Antibody Fv design against a Halomonadaceae type III secretion protein

An arginine set among the hydrophobic side chains of a helix was the most distinctive residue of this site, on a type III secretion protein from Halomonadaceae. More arginines lay on a neighbouring helix, and aspartates near the N-terminus. The binder was an antibody Fv. Every structure and outcome here was computed, and none rests on a binding measurement.

Target sequence: MNDNDDRDAADLLHLMGHLYLKSGQAQRGLALLLIANRMAPDHLGVLHALCRGFLTTGNGQRAINVIARLEASGQHDNTLLLLRSRAEWLNGEHASARQHFQTYLERRKREEGRLGPPSTDANQRGEPAA

Starting design: VH: EVQLQQSGAELVKPGASVKLSCKASGYTFTEYIMHWVKQRPGRGLEWIGRIFPLFGRKKYNLKFKSKATLTVDKPSSTAYMQLSSLTSEDSAVYYCARPLEEDDRSLGYWGQGTTLTVSS VL: QAVVTQESALTTSPGETVTLTCRSSTGAVTMLNGANWVQEKPRHLFTGLIGGTSNRVPGVPARFSGSLIGNKAALTITGAQTEDEAIYFCALYYSSRFVFGGGTKLTVL

Computed backbone of the complex, before any changes:
């Protein structure tokens, strides 16, 4: 099926694009991710990677647009708040960026408190001193 | 400047085939999907399908899957749509459209349209 | 099969703000539908205005804006001009397919 073939091609391009981003070749990574997105427009992994690619290359507005698509698809993880904060900062929307970052920090604290320390050494807890 | 230049009006007989063209300029042809849209007077607009020129990959509205065939010629930056077994229901204006850079699900740039008349 | 519904006609005056809406029979219109707005003027002159809900096509005047209002996509013309008299189509994306509304005839008097 063309849809399955498109998904498989998008998965390969996603992997390659992700690796280029991680290696610091952001423009190459972004180019592959844009192709992957055109092959499979609803691919959540590609959308996440595209968002990071736009942030790395300084395009806050395109990152915000991708985040909105992810949220509409039901993605609400705390990482999206961090990405939105970075995108808004790039766009000069500093008050909104600070609010989203503060919300991100509050959620992260709730997650750390809710999980609590497992049966691990208290000296290795990640809680910062100040 | 993005431009989509479509071929001229066609007058054809029922049962024949026709191949419509859309020549792209002002951007890298292989980087963007090309969409095709049908407009009949008083009947609104219908999406026919799209092709991604880089790989030649196509998707069709099921209504048009046995009617339309989308192809591209990369060297000339031209997209084609062949319509087969023509009937009076195929008389329409046909448009090519390219997405915005910001969203591949958009229909941002439009060709001027090609009028097809199927007449006995 | 999704049905996309628009107002059949609206009337406004120069300088006024008018909002056209686009509703989906399948539910609320979201960013996943990537709403498109296209203007048709006489002799089948089509001009893309908005894609992906809110992205203005380059060259389109700033008075045109796209958004989601309630469960619908919306095209807002802030400070309508006489040249804005046209038919406006919306198109919604549904998993690799587009469905067009019937168009809204905007009259500017």
């Amino acid at each position: 099926m063309n849809d399955n073939d498109d998904r498989d091609a998008a998965d390969l391009l996603h992997l390659m694009g992700h690796l280029y981003l991680k290696s610091g070749q952001a423009q190459r990574g972004l180019a592959l991710l844009l192709i992957a997105n055109r092959m499979a427009p609803d691919h959540l992994g590609v959308l996440h990677a595209l968002c990071r690619g736009f942030l790395t290359t300084g395009n806050g507005q395109r990152a915000i647009n991708v985040i909105a698509r992810l949220e509409a698809s039901g993605q609400h993880d705390n990482t999206l708040l961090l990405l939105r904060s970075r995108a808004e900062w790039l766009n000069g929307e500093h008050a909104s960026a600070r609010q989203h970052f503060q919300t991100y920090l509050e959620r992260r604290k709730r997650e750390e408190g809710r999980l609590g320390p497992p049966s691990t050494d208290a000296n290795q807890r990640g809680e910062p001193a100040a | 400047e993005v431009q989509l230049q479509q071929s001229g009006a066609e007058l054809v007989k029922p049962g024949a085939s026709v191949k419509l063209s859309c020549k792209a300029s002002g951007y890298t042809f292989t980087e963007y999907i090309m969409h095709w849209v049908k407009q009949r007077p008083g009947r609104g607009l219908e999406w026919i399908g799209r092709i991604f020129p880089l790989f030649g990959r196509k998707k069709y509205n099921l209504k048009f899957k046995s009617k339309a065939t989308l192809t591209v010629d990369k060297p000339s930056s031209t997209a084609y749509m062949q319509l087969s077994s023509l009937t009076s229901e195929d008389s329409a204006v046909y448009y090519c459209a390219r997405p915005l850079e910001e969203d591949d699900r958009s229909l941002g740039y439009w060709g001027q349209g090609t009028t097809l008349t199927v007449s006995s | 099969q999704a049905v996309v519904t628009q107002e059949s006609a609206l009337t406004t005056s120069p300088g006024e703000t008018v909002t056209l809406t686009c509703r989906s029979s399948t539910g609320a219109v979201t960013m996943l539908n990537g709403a498109n707005w296209v203007q048709e003027k006489p002799r089948h002159l089509f001009t893309g205005l908005i894609g992906g809900t809110s992205n203005r096509v380059p060259g389109v005047p700033a008075r045109f804006s796209g958004s989601l209002i309630g469960n619908k996509a919306a095209l807002t013309i802030t400070g309508a001009q006489t040249e804005d008299e046209a038919i406006y189509f919306c198109a919604l994306y549904y998993s690799s397919r587009f469905v067009f509304g019937g168009g809204t005839k905007l009259t500017v008097l």

Numbering runs sequentially along each chain and follows no antibody scheme. Binder residues carry VH or VL, and residues without a prefix belong to the target. Each step was made on the reference, meaning the best design up to that point, and compared with it.

In the starting model, the central arginine, R38, was met by all three VH CDRs. CDR-H2 also covered I35 and M39 and paired its basic residues with D3 and D6. CDR-H3 reached R62 and R69, while VL lay along the helix from N65 to S73.

Step 1, VL G34Y, scored far below the reference. The glycine, in CDR-L1, had made no steady contact with the target, and with tyrosine there the complex could not be modelled with confidence. A large ring in place of a hydrogen may have been hard to accommodate in this design, although no reliable structure was available to show it.

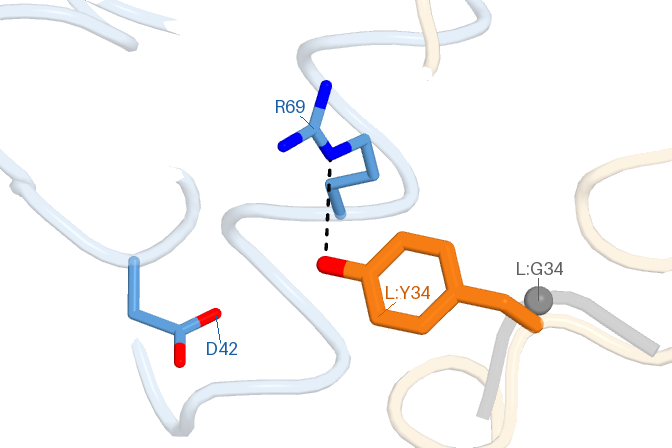
VL G34Y near target D42 and R69, with the old side chain in gray, the new one in orange and target residues in blue. Only one of the repeated predictions is pictured each time, with dashes for its possible hydrogen bonds; some don't hold up in repeat predictions, and the text doesn't count them.

Step 2 made VH D104Q in CDR-H3, for a large predicted loss. The aspartate had rested against R38 and formed a salt bridge with it. Glutamine is longer and neutral, and the variant had no dependable binding position. The starting arrangement probably relied on that charge pair.

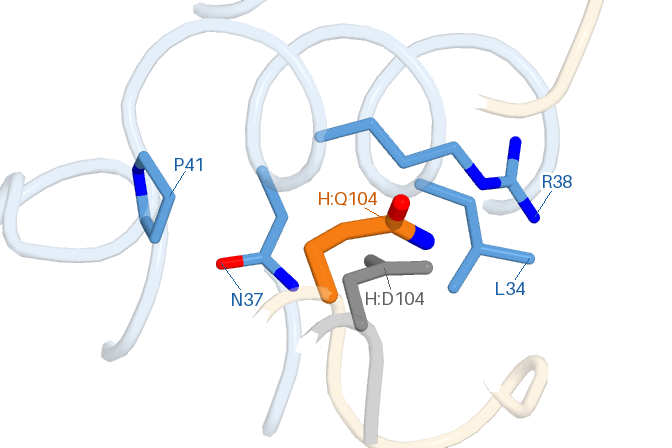
VH D104Q with target L34, N37, R38 and P41.

In step 3, VL L32A scored below the reference. This CDR-L1 leucine had lain against A72 and S73, and the alanine variant could not be placed reliably. Such small target residues leave room for a bulky partner, and a methyl group was presumably too short to cover them.

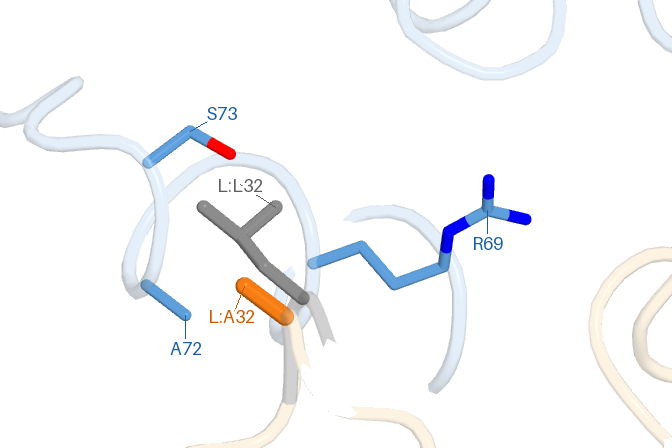
VL L32A beside target R69, A72 and S73.

Step 4 combined VH I33V, VH F55R, VH R105G and VL S95T, and the predicted loss was large. VH I33 had touched R38, VH F55 had covered M39, VH R105 had sat against the like-charged R69, and VL S95 had only grazed D42. The model of the variant was too uncertain to read. Putting a charge against M39 or a flexible glycine into CDR-H3 could each have been costly, but the effects could not be separated.

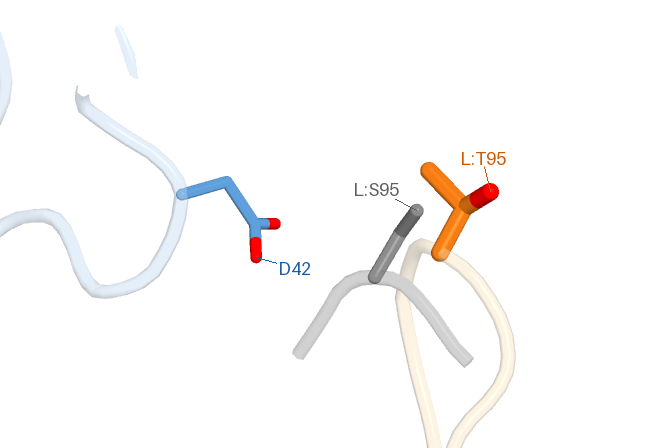
VL S95T near target D42, with the variant laid onto the earlier design's pose.

With VH E31Q in CDR-H1, step 5 scored level with the reference and was not kept. Both glutamate and glutamine hydrogen-bonded to R38 through the backbone, which likely explains why the side-chain charge mattered so little. A new contact between VH K58 and M1 brought no net benefit.

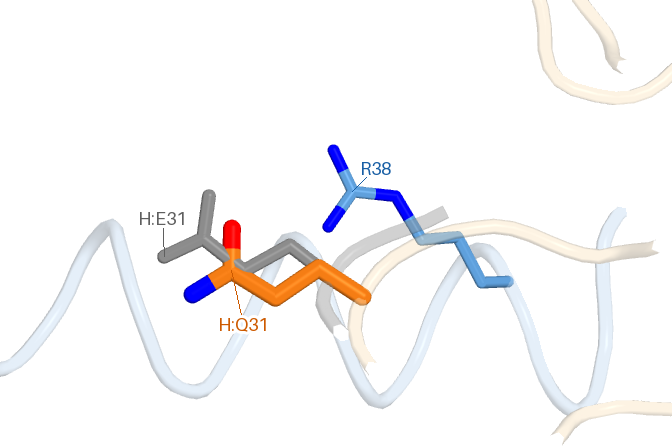
VH E31Q next to target R38.

VL N55S, in step 6, gave a predicted loss. The CDR-L2 asparagine had hydrogen-bonded to N65, and the serine variant yielded no trustworthy complex. Serine can also form hydrogen bonds, but it may have been too short to replace this one in the starting arrangement.

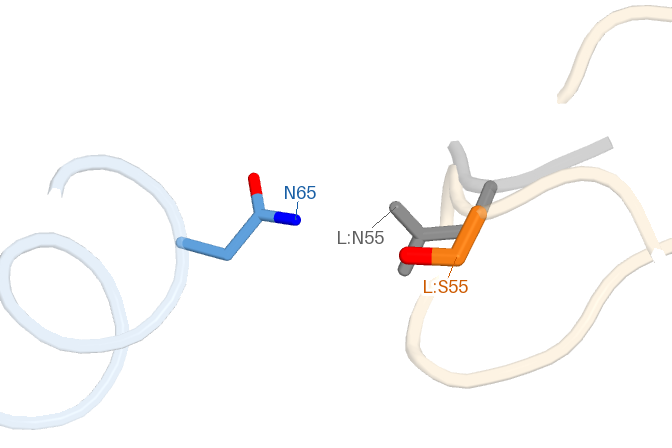
VL N55S and target N65.

Step 7, VH R105Y, scored above the reference and replaced it. The arginine had pressed a positive charge against R69, whereas the tyrosine settled on P41, proline being a good partner for an aromatic ring. The rest of CDR-H3 changed its contacts too. VH E102 and VH D103 came onto L34, and VH E102 gained a salt bridge to R62. Meanwhile VH D104 let go of R38, and VH E101 lost its backbone hydrogen bond to R62. The gain plausibly came from relieving the repulsion while supplying a ring that could pack, and it outweighed losing the aspartate contact examined in step 2.

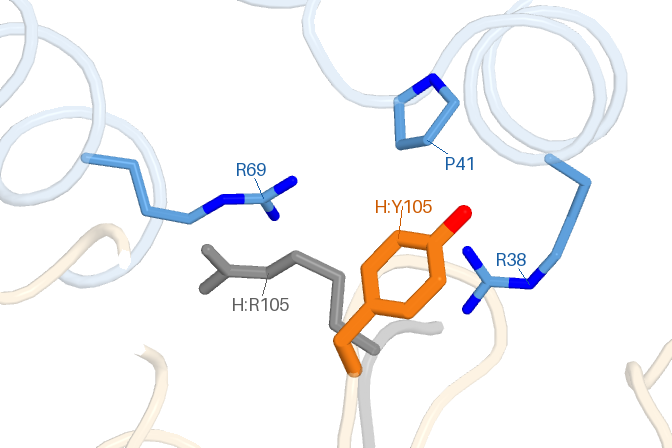
VH R105Y among target R38, P41 and R69.

Step 8 introduced VH R50H, VH F52S, VH E102T and VH D103N together and scored far below the new reference. VH R50, originally paired with D6, by now only brushed R38, but the other positions were well engaged. VH F52 lay on R38 and M39, and VH E102 touched L34 and paired with R62. VH D103 sat against L34, L50 and F54, with a salt bridge to R62 and a backbone hydrogen bond to R69. No reliable complex emerged for the variant. Removing an aromatic ring along with acids facing R62 was a likely cause, though no single mutation could be blamed.

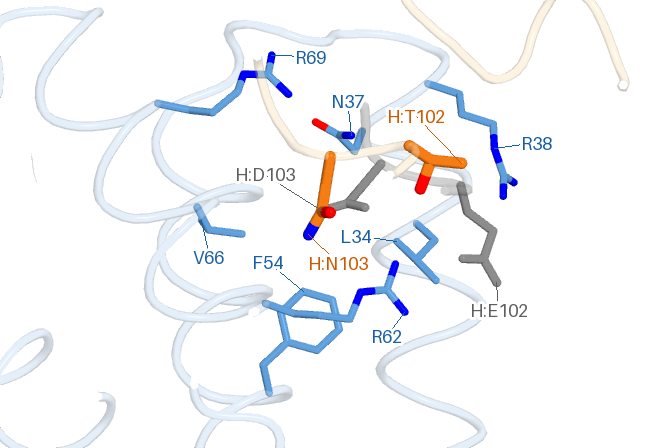
VH D103N and VH E102T with target L34, N37, R38, F54, R62, V66 and R69.

Step 9 made VL G34Y on the reference carrying VH R105Y, with a large predicted loss. As in step 1, the glycine had no lasting target contact and the tyrosine variant could not be positioned with confidence. Removing the positive charge beside R69 had not been enough to make this mutation acceptable.

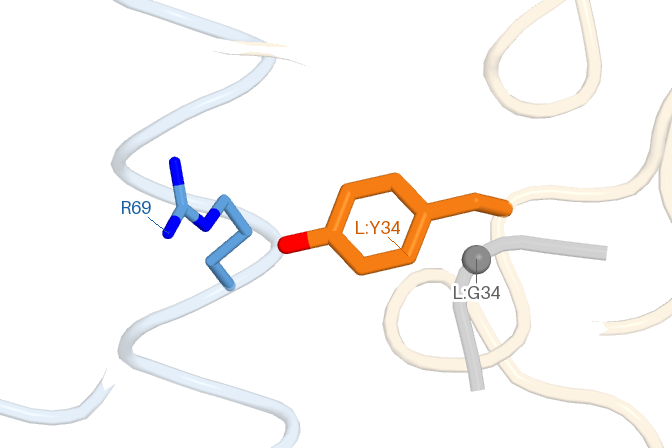
VL G34Y near target R69.

In step 10, VH F55L in CDR-H2 brought a predicted gain and was carried forward with VH R105Y. Leucine lay on M39 just as phenylalanine had, so the contacts alone did not explain the difference. A smaller, branched side chain may have fitted the methionine more comfortably while keeping the patch nonpolar.

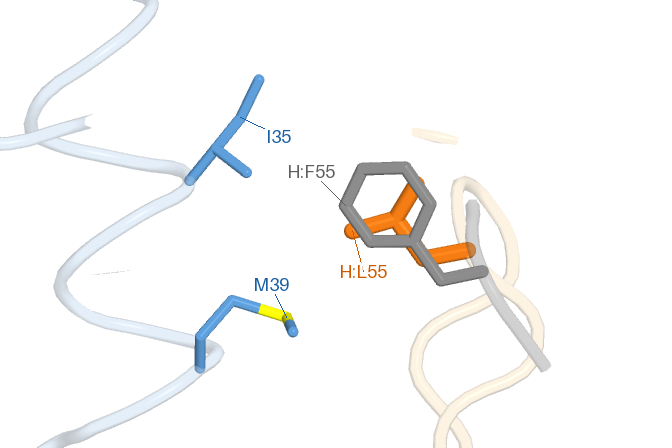
VH F55L beside target I35 and M39.

Step 11 placed VL G34Y on this updated reference and scored below it. This time the tyrosine could be seen lying against R69 and hydrogen-bonding to it, where glycine had offered nothing steady. The loss was smaller than in steps 1 and 9, but the added contacts did not account for there being a loss at all. The ring may have carried a cost in the loop's fit.

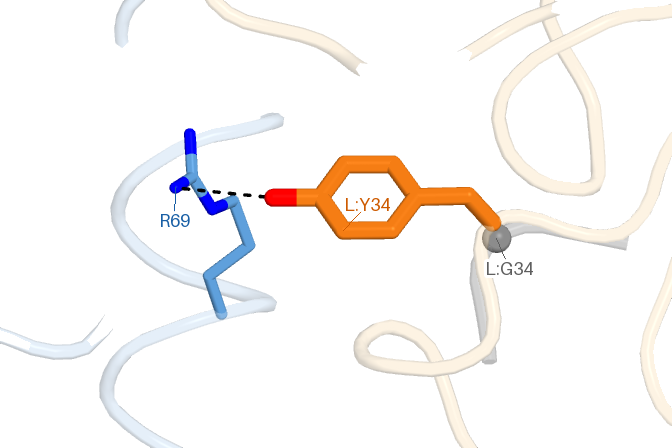
VL G34Y and target R69.

VH R50E, VH E101D, VH E102W and VL T30L made up step 12, which scored far below the reference. VH R50 and VL T30 had been marginal, just reaching R38 and A72 respectively. Both glutamates, however, had formed salt bridges with R62, and VH E102 had also lain against L34 and R38. The variant's position on the target was unresolved. Shortening one acid and replacing its neighbour with a bulky neutral ring probably disrupted the pairing with R62, although the charge reversal at VH 50 and the VL mutation could also have contributed.

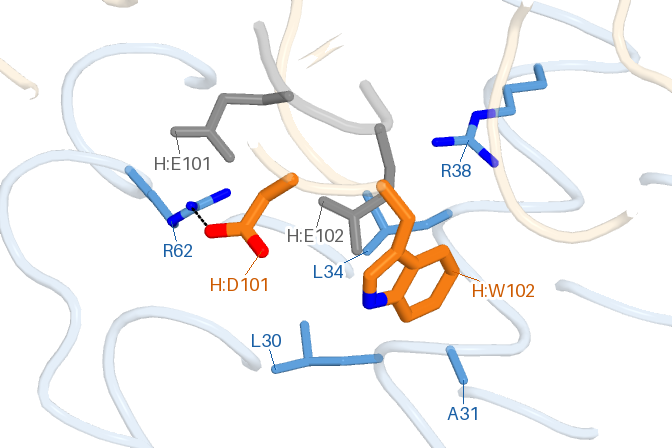
VH E102W and VH E101D with target L30, A31, L34, R38 and R62.

Step 13 took VH E101D alone, and the predicted loss was large. The glutamate had both packed against R62 and paired with its charge, and the aspartate variant gave no credible complex. Aspartate keeps the charge but is one methylene shorter, so reach appeared to matter here. This mutation could by itself have accounted for the result of step 12, which left the effects of its companions unknown.

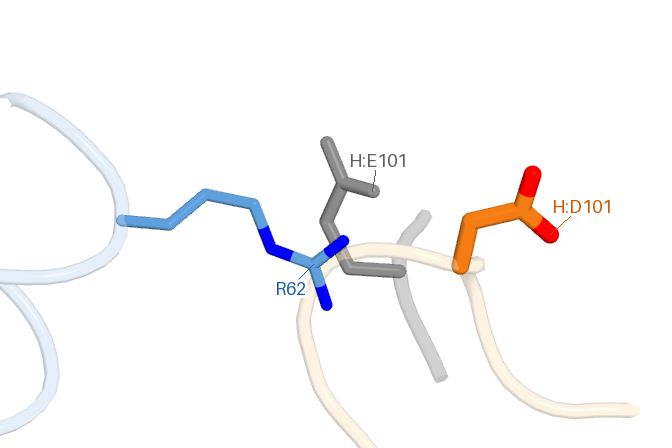
VH E101D opposite target R62.

In step 14, VL Y93F in CDR-L3 scored below the reference. The tyrosine had made only a glancing contact with P41, and phenylalanine made no steady one. So light a contact explained little, and the missing hydroxyl may instead have helped to organise the binder's own loops.

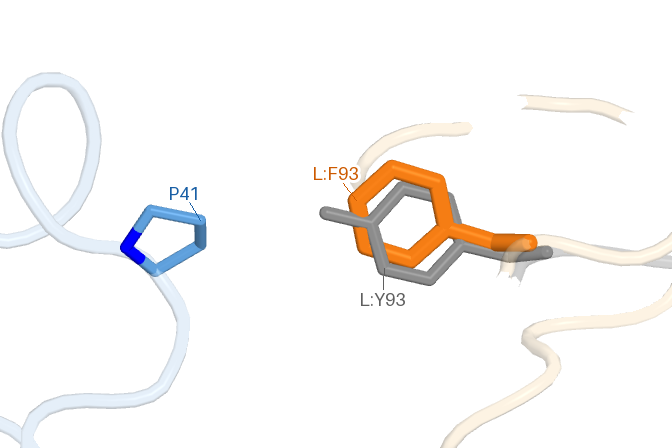
VL Y93F near target P41.

A predicted loss followed VH K59R in step 15. The CDR-H2 lysine had formed a salt bridge with D3. Arginine kept that bridge and reached D6 as well, while VH Y105 gained a hydrogen bond to R69. The contacts therefore gave no reason for the loss, and showed that extra polar interactions did not guarantee a better design.

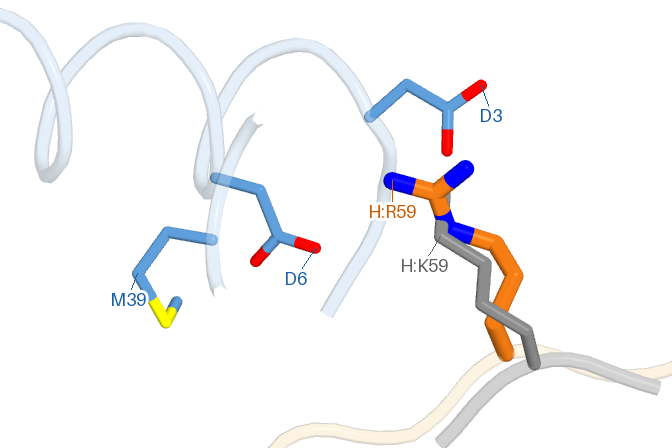
VH K59R with target D3, D6 and M39.

Step 16 made the opposite exchange nearby, VH R57K, and scored below the reference. Lysine preserved the arginine's salt bridge to D6 and its contact with M39, and also packed against D6. Elsewhere, VH K59 lost its bridge to D3 and VH E102 came away from R38. The broader guanidinium group may have held the binder in a position that supported those other contacts.

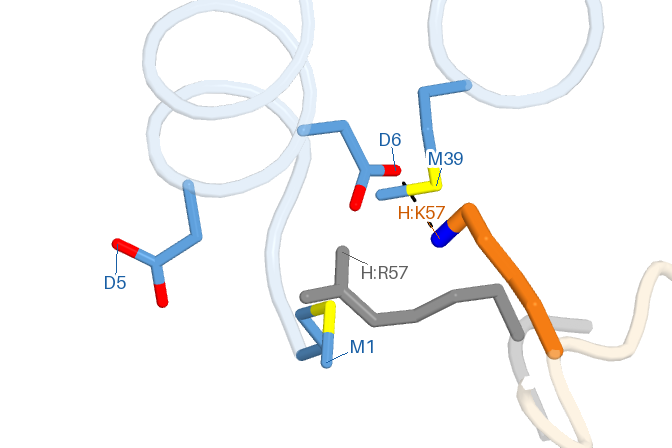
VH R57K with target M1, D5, D6 and M39.

Step 17 combined VH E31D, VL G34Y, VL N55T and VL F98L, for a predicted gain that made it the reference. VH D31 only skimmed R38, without the glutamate's backbone hydrogen bond. VL Y34 lay against R69 and hydrogen-bonded to it, and VL T30 settled onto A72. VL N55 had by now only a faint contact with N65, as did the threonine that replaced it, and neither residue at VL 98 in CDR-L3 touched the target steadily. The tyrosine had made the same contacts in step 11 and lost, so the gain depended on at least one accompanying mutation. Changes within VL might have made room for the ring, but no variant tested this.

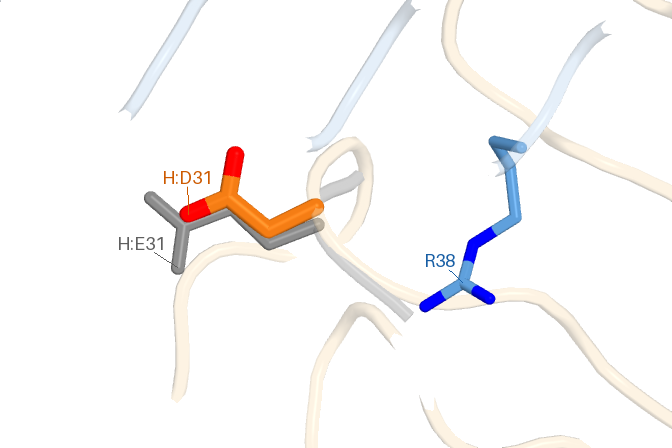
VH E31D next to target R38.

The design from step 17 was the best overall, scoring far above the start with a confidently predicted interface. It carried VH E31D, VH F55L and VH R105Y, together with VL G34Y, VL N55T and VL F98L.

Final design: VH: EVQLQQSGAELVKPGASVKLSCKASGYTFTDYIMHWVKQRPGRGLEWIGRIFPLLGRKKYNLKFKSKATLTVDKPSSTAYMQLSSLTSEDSAVYYCARPLEEDDYSLGYWGQGTTLTVSS VL: QAVVTQESALTTSPGETVTLTCRSSTGAVTMLNYANWVQEKPRHLFTGLIGGTSTRVPGVPARFSGSLIGNKAALTITGAQTEDEAIYFCALYYSSRLVFGGGTKLTVL

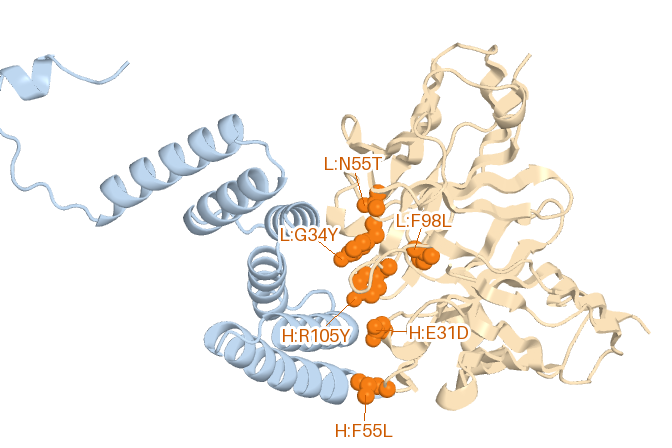
The whole final complex, with the target in pale blue, the binder in pale orange and side chains that differ from the start as orange spheres.

For this target, the predictions favored an acidic CDR-H3 facing the arginines. VH E101, VH E102 and VH D103 all paired with R62, and VH D103 also reached R69 and the hydrophobic patch of L34, L50 and F54. The clearest requirement was the full length of glutamate at VH 101. At VH 105, tyrosine was preferred to arginine, and in the final model it lay on R38 and P41 and hydrogen-bonded to N37.

In CDR-H2, the models favored nonpolar cover for I35 and M39 from VH F52, VH L54 and VH L55, with leucine ahead of phenylalanine at VH 55. Beside these, D6 was best served by arginine at VH 57 and D3 by lysine at VH 59. CDR-L1 covered the helix around A68 and A72 through VL T30, VL M31 and VL L32, with leucine preferred to alanine at VL 32. Tyrosine was also preferred to phenylalanine at VL 93, while tyrosine at VL 34 was favored only together with the other mutations of step 17. The predictions argued against placing a positive charge beside R69, shortening or neutralising the acids engaged with the arginines, and assuming that a conservative swap or an added contact would be harmless.